# A nanobody against a SnoaL-like domain

The target is a bacterial SnoaL-like domain-containing protein, possibly represented here by a single domain. Its binding site brings together helices, strands and connecting loops. The binder is a nanobody of 118 residues, numbered sequentially along the chain.

Target sequence: MSAAETRRAMERWYDDMWSKKAFELVPEIAGPVYTRHEPNGTRAITAEEYRDQLLQFGPNLDVQELTYRLVVEDDMVTAIGRWKLNGAVQHWVQAFRVQNGKLVETWLSGIASDCEW

Starting nanobody: QVQLVESGGGLVQAGGSLRLSCAASRSMSVFYIVGWYRQAPGKQRELVADITNRGSVNYADSVKGRFTIARDNAKNTAYLQMNSLKPEDTAVYYCNAEFYAFTIIDLWGQGTQVTVSS

Co-folded model of the target and the binder:
């Protein structure tokens, strides 16, 4: 799988899905299983389940000023990002695995929240 | 919009019991951790207890053995059973739930007053 395909999937994820809160796009970009390694543990959920979770909480989310850089190697991509969520600036690092043009796995990790990238 | 609503607070004599409830207006199962915090006048908010979506529990030392946290995802409710209450437990108790998107999304209830009289 090419680095260009990987970048395209991530651009859809951030530019189309997250920046516009177009959560209906989740199953087009991720899945069919989208494994999430979160600080409190790992959960394997379907892209449709994740979409439904995001749709439930969408009205609680004010997403602004999302910018990111991507570092891509083979089927892995790391995003170094920044957004303003509900009025607060946050900086983060998140890694993803991409297979067959879709996001199938992610690792959530953080950088100190009071820094700039 | 998802909301958390606490209930079950009130005035109770020392040694008594109360059960706090935190009802979510939508599915509780999406929250990877649900917990209770309290804040007494002039003090910082402190963790009392939390429970993960897998059932792991954590208690502050000051309440261990007296308080029990549980969650019932089918009823979209989390509970804090408070036994052997002491005047030091007097505080506003807040429900907190955390959902992962990119990062942690915190939701907080409005709080419920617990007052323990001597």

All structures and changes in binding described here are computed, not measured. Each mutant is made from, and compared with, the best design so far, called the incumbent. Substitutions are always in the nanobody.

## The CDR1 and CDR3 loops

The first mutant is Tyr32Arg, in CDR1. The starting design has no reliable placement on the target, so Tyr32 has no assignable partners. According to the structural model, binding is about unchanged, and the incumbent stays. The placement remains uncertain.

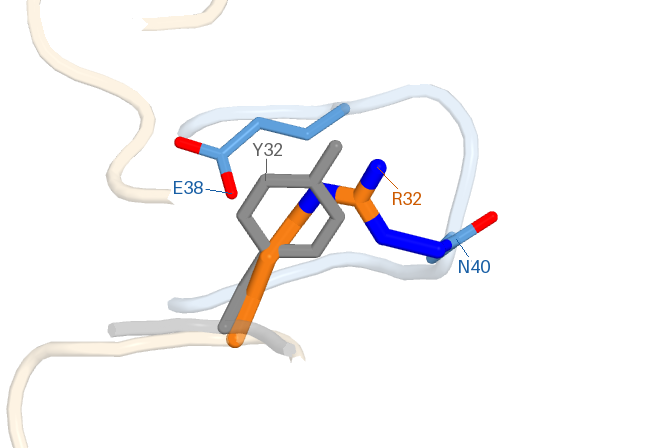
Tyr32Arg with target Glu38 and Asn40; in close-ups the old side chain is gray, the new one orange and target residues blue. In every panel, a dashed line is a polar contact in that particular model; the discussion ignores those that don't recur across predictions.

Thr103Lys puts a positive charge in CDR3, where contacts are equally undefined. It is predicted to hurt binding and is dropped. Without a dependable pose, no cause can be assigned.

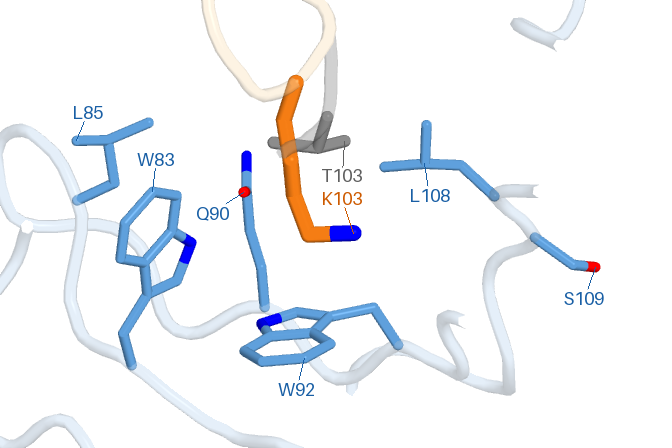
Thr103Lys with target Trp83, Gln90 and Trp92.

Tyr32Phe and Thr103Pro remove a hydroxyl from each of these positions. Predicted affinity is roughly maintained, so neither is adopted. The nanobody still has no settled position.

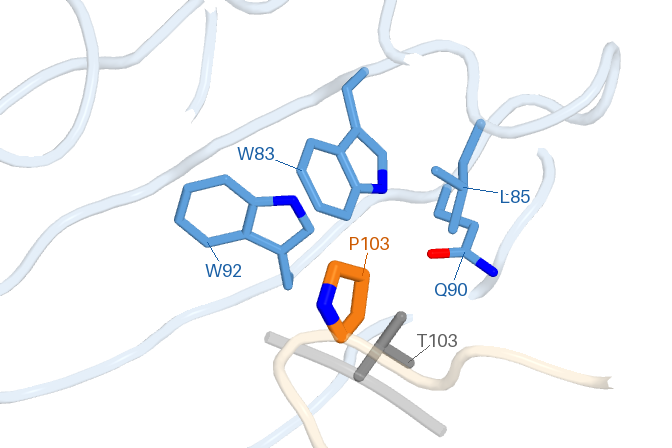
Thr103Pro with target Trp83, Gln90 and Trp92.

Arg26Ser in CDR1 and Phe102Ile in CDR3 replace two more residues without known partners. Modelled binding strength is far higher, and this mutant becomes the incumbent. A defined pose emerges: Ile102 packs against target Tyr14, Trp18, Trp83 and Trp92, while Ser26 grazes target Gln56 and Phe57. A compact hydrocarbon plausibly fits this aromatic pocket better than a ring, although losing the arginine may also contribute.

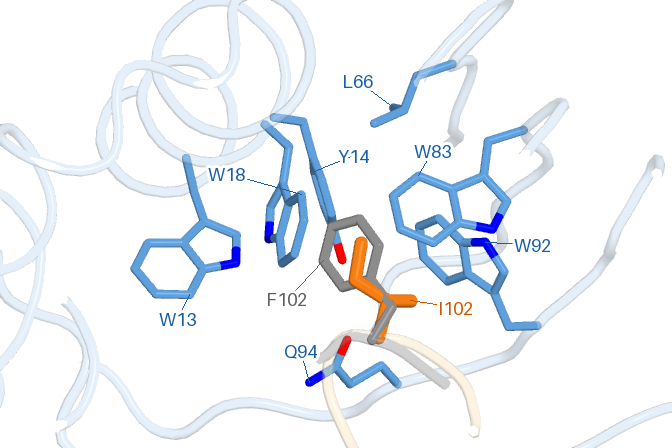
Phe102Ile with target Tyr14, Trp18, Trp83 and Trp92.

## The aromatic pocket and its rim

Ser26Ala is paired with Thr103Leu. Ser26 scarcely meets the target, whereas Thr103 packs against target Gln90 and Trp92 and hydrogen-bonds to Gln90. The mutant is expected to bind more loosely and is dropped. Ala26 remains peripheral, and Leu103 keeps the packing but cannot make the hydrogen bond, a likely source of the loss.

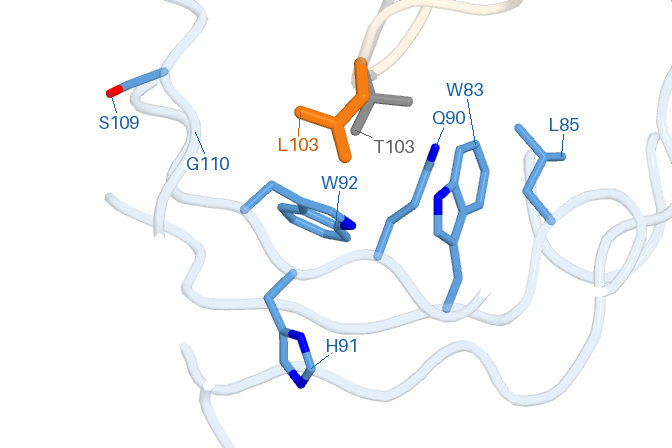
Thr103Leu with target Gln90 and Trp92.

Ala101Glu and Ile102Leu alter the pocket residue and its neighbour. Ala101 rests on target Trp18, its backbone bonded to target Arg36. In the model, binding decreases, and the incumbent stays. Yet Glu101 gains a salt bridge to target Arg36, a hydrogen bond to Tyr50 and wider packing, while Leu102 retains all four aromatic partners. Stripping water from a carboxylate may cost more than these bonds repay, or leucine may fit less well.

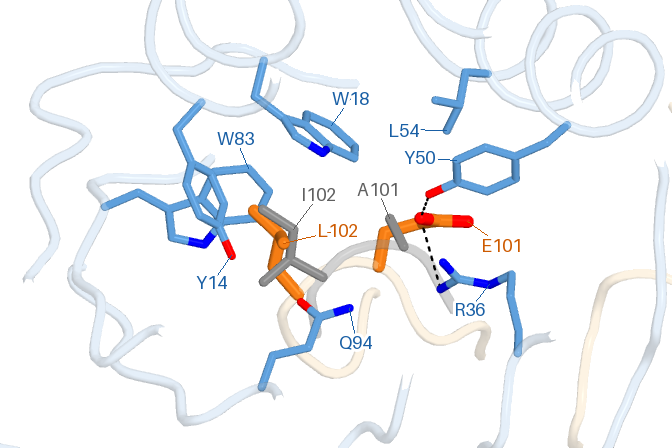
Ala101Glu and Ile102Leu with target Tyr14, Trp18, Arg36 and Tyr50.

Phe99Met and Thr103Ile replace a CDR3 ring lying on target Phe57 and the threonine bonded to target Gln90. The pair is predicted to hurt binding and is discarded. Met99 still reaches Phe57, and Ile103 packs without the hydrogen bond. Isoleucine preserves threonine's branching, which suggests that the hydroxyl matters, though the lost ring could share responsibility.

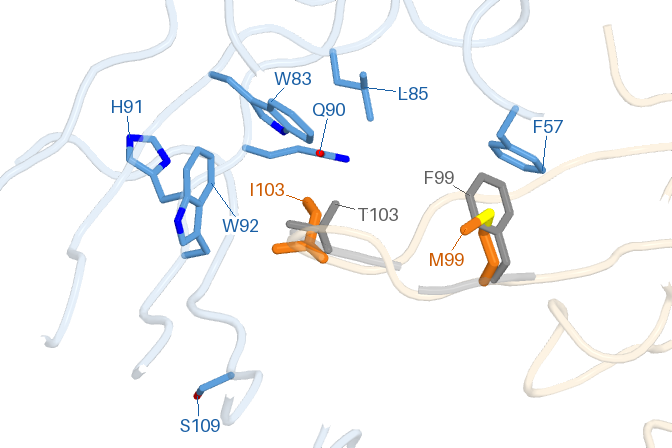
Phe99Met and Thr103Ile with target Phe57, Gln90 and Trp92.

## The helical face and the Asn40 loop

Val30Ile enlarges a CDR1 residue touching target Phe57, and Ile104Thr changes a CDR3 residue that only brushes target Gln90. Computed affinity improves, making this the incumbent. Ile30 spans target Gln53, Gln56 and Phe57, while Thr104 stays marginal, now near target Pro39. Fuller coverage of the helix is a plausible reason, but contacts also shift elsewhere, with nanobody Ile105 reaching target Phe57.

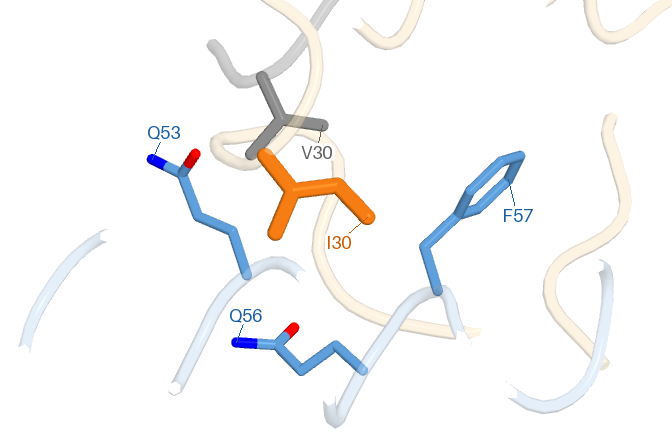
Val30Ile with target Gln53, Gln56 and Phe57.

Phe31Val and Tyr32Gly remove two CDR1 rings, which lie against target Phe57 and Asn40 respectively. Modelled binding strength is lower, and both are dropped. Val31 hardly reaches Phe57, and Gly32 meets Asn40 through a backbone hydrogen bond. Thinner packing or a more flexible loop could account for the decline.

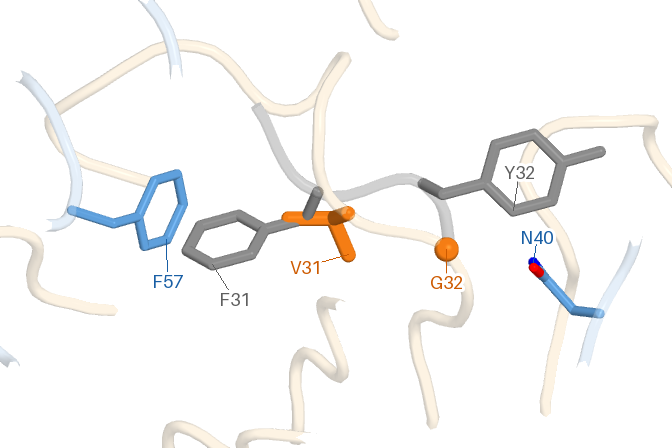
Phe31Val and Tyr32Gly with target Phe57 and Asn40.

Phe31Tyr, beside target Phe57, accompanies Tyr100Trp in CDR3. Tyr100 packs against target Glu38 and Pro39, hydrogen-bonds to Asn40, and bonds through its backbone to Arg36 and Tyr50. The mutant is expected to bind far more loosely and is discarded. Tyr31 keeps its contact, while Trp100 reaches target Leu108 but loses the bonds to Asn40 and Tyr50. The larger ring may displace the loop, though the added hydroxyl at 31 could also cost.

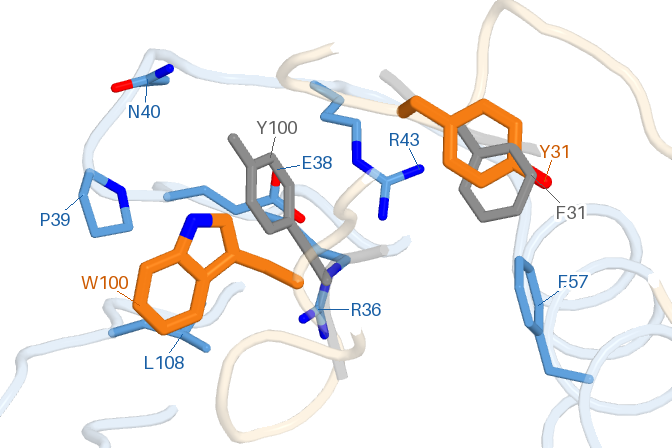
Phe31Tyr and Tyr100Trp with target Arg36, Asn40, Phe57 and Leu108.

Tyr100Glu replaces the same tyrosine on its own. According to the model, binding increases, and the mutant becomes the incumbent. Glu100 keeps both backbone bonds, and nanobody Ile33 gains contact with target Asn40. However, the new carboxylate sits close to target Glu38, which should repel it. The contacts do not readily explain the gain, although reduced bulk may help.

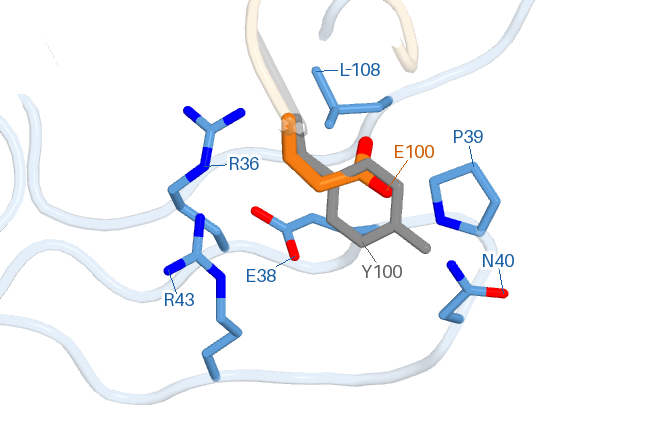
Tyr100Glu with target Arg36, Glu38 and Asn40.

## Around the target's Phe57

Ser27Asn changes a CDR1 residue in glancing contact with target Gln56. It appears not to matter for predicted binding, and serine stays. Asn27 is just as peripheral, probably leaving either small polar group mostly in water.

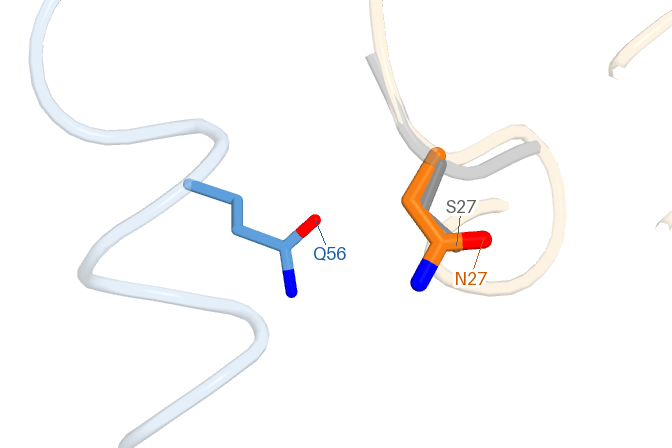
Ser27Asn with target Gln56.

Ile105Trp enlarges a CDR3 residue packed against target Phe57 and Leu85. Computed affinity worsens sharply, and the incumbent stays. Trp105 adds target Asn60 and Leu61, but nanobody Ile30 loses target Gln56, and Glu100 loses its backbone bond to target Tyr50. The indole probably makes room for itself by disturbing the fit elsewhere.

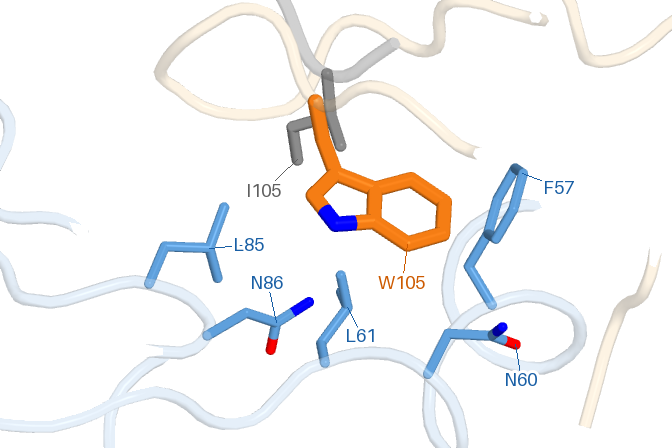
Ile105Trp with target Phe57, Asn60, Leu61 and Leu85.

Ile30His and Phe99Tyr add polarity along the helix, where Ile30 covers target Gln53, Gln56 and Phe57, and Phe99 now covers Gln53, Leu54 and Phe57. Modelled binding strength is far lower, and both are dropped. His30 retains only Gln53, while Tyr99 exchanges Leu54 for target Arg43 and hydrogen-bonds to Gln53. That bond seemingly cannot replace the lost nonpolar packing.

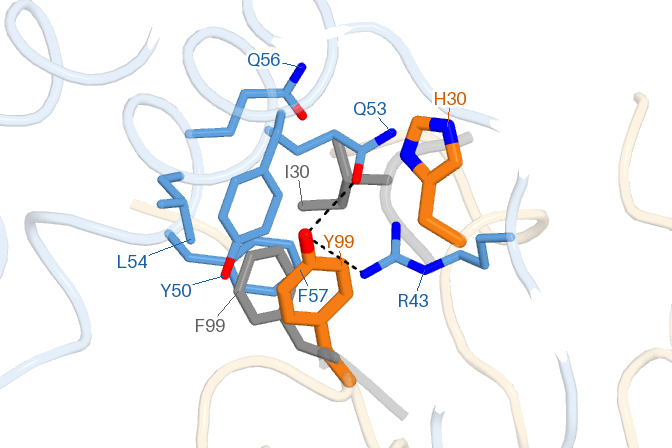
Ile30His and Phe99Tyr with target Gln53, Leu54, Gln56 and Phe57.

Tyr32Asn and Ile105Val shrink the residues lying against target Asn40 and against target Phe57 and Leu85, respectively. The mutant is predicted to bind more tightly and becomes the incumbent. Asn32 only skims target Glu38 and Arg43. Val105 packs against target Phe57 and Leu61, and nanobody Leu107 also reaches Phe57. Less bulk may let CDR3 settle closer, though the two effects cannot be separated.

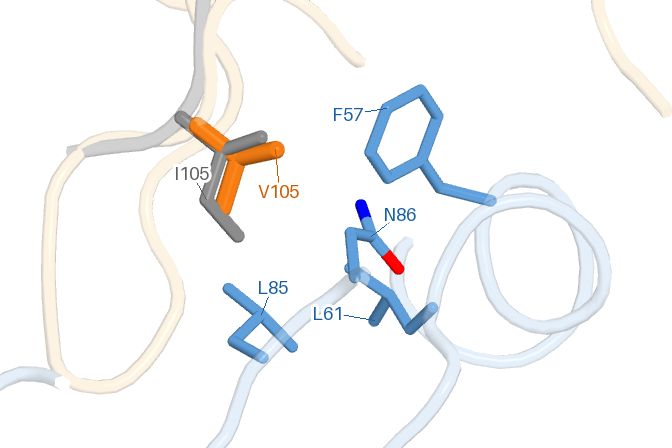
Ile105Val with target Phe57, Leu61 and Leu85.

Phe99Ser and Ala101Leu change the ring on the target's helix and the methyl on target Trp18. In the model, binding decreases greatly, and the incumbent stays. Ser99 loses target Gln53 and Leu54, while Leu101 extends to Phe57 and Leu61. Nanobody Phe31 loses Phe57, and nanobody Glu98 its hydrogen bond to target Asn40. Leucine probably either crowds its neighbours or fails to compensate for the missing ring.

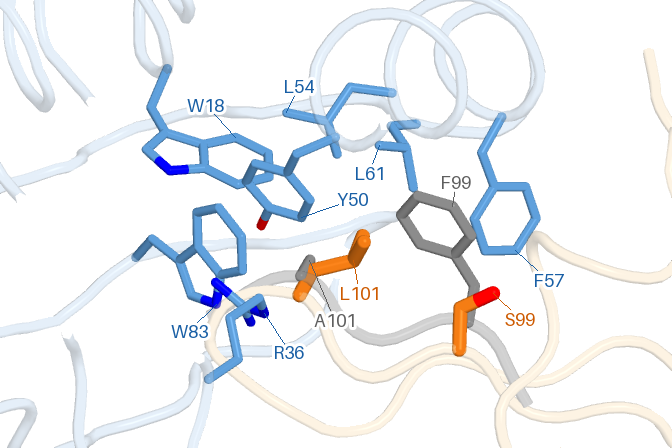
Phe99Ser and Ala101Leu with target Trp18, Leu54, Phe57 and Leu61.

Phe31Met and Val105Trp alter two residues touching target Phe57, the valine also touching Leu61. They are predicted to hurt binding and are discarded. Met31 makes no lasting contact. Trp105 spreads to target Asn60 and Leu85, while nanobody Gln1 loses target Pro59. Crowding at 105 is again plausible, perhaps compounded by the lost ring at 31.

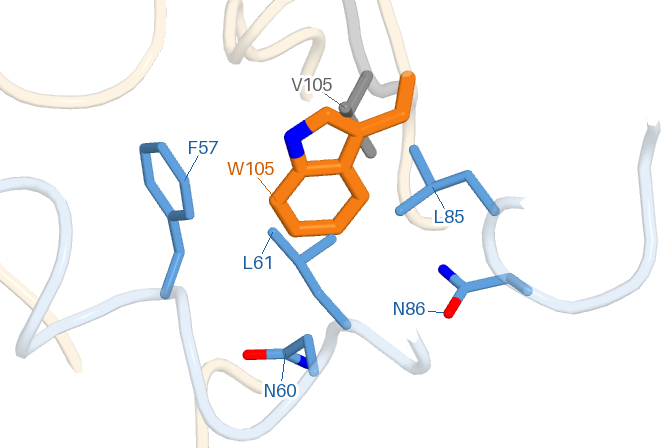
Val105Trp with target Phe57, Asn60, Leu61 and Leu85.

Phe31Ile and Phe99Thr replace both phenylalanines that meet target Phe57. Computed affinity worsens greatly, and neither is kept. Ile31 has no stable partner, and Thr99 gives up target Gln53 and Leu54, retaining only Phe57. These shorter, branched side chains apparently cannot cover the helix as the rings do.

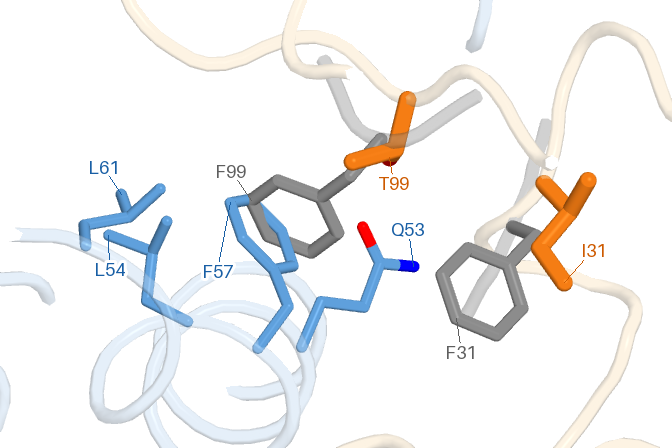
Phe31Ile and Phe99Thr with target Gln53, Leu54 and Phe57.

## The whole interface

The best design carries Arg26Ser, Val30Ile, Tyr32Asn, Tyr100Glu, Phe102Ile, Ile104Thr and Ile105Val. It has a confidently modelled interface and is predicted to bind far better than the start.

Final nanobody: QVQLVESGGGLVQAGGSLRLSCAASSSMSIFNIVGWYRQAPGKQRELVADITNRGSVNYADSVKGRFTIARDNAKNTAYLQMNSLKPEDTAVYYCNAEFEAITTVDLWGQGTQVTVSS

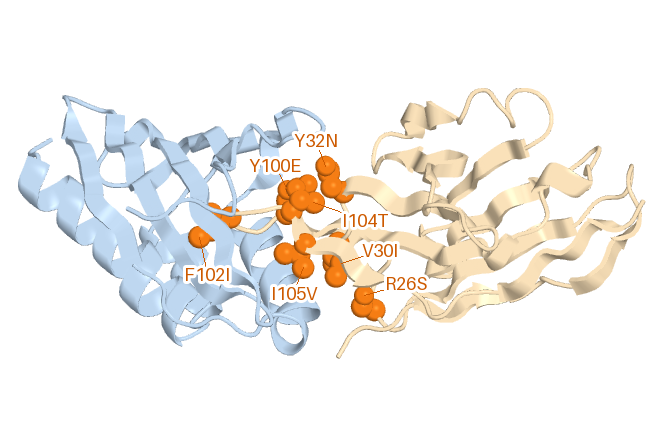
The final complex, with the target pale blue, the nanobody pale orange and side chains that differ from the start as orange spheres.

The predictions favor a CDR3 that places isoleucine at 102 among target Tyr14, Trp18, Trp83 and Trp92. Beside it, they favor a small alanine at 101 and a threonine at 103 that can hydrogen-bond to target Gln90. The nanobody backbone at 100 and 101 bonds to target Arg36, and at 100 glutamate is preferred to tyrosine despite the nearby negative charge.

Around target Phe57, the predictions favor nonpolar side chains matched to the space: isoleucine at 30, phenylalanine at 31 and 99, and compact valine at 105. Nanobody positions 26, 27, 32 and 104 lie at the edge and carry small polar residues. Most of these preferences rest on paired substitutions, so individual contributions remain uncertain.

The models argue against tryptophan at 105, and more tentatively against tryptophan at 100, larger residues at 101, losing the hydroxyl at 103 or replacing either phenylalanine. An added contact or salt bridge is not in itself a sign of better predicted binding.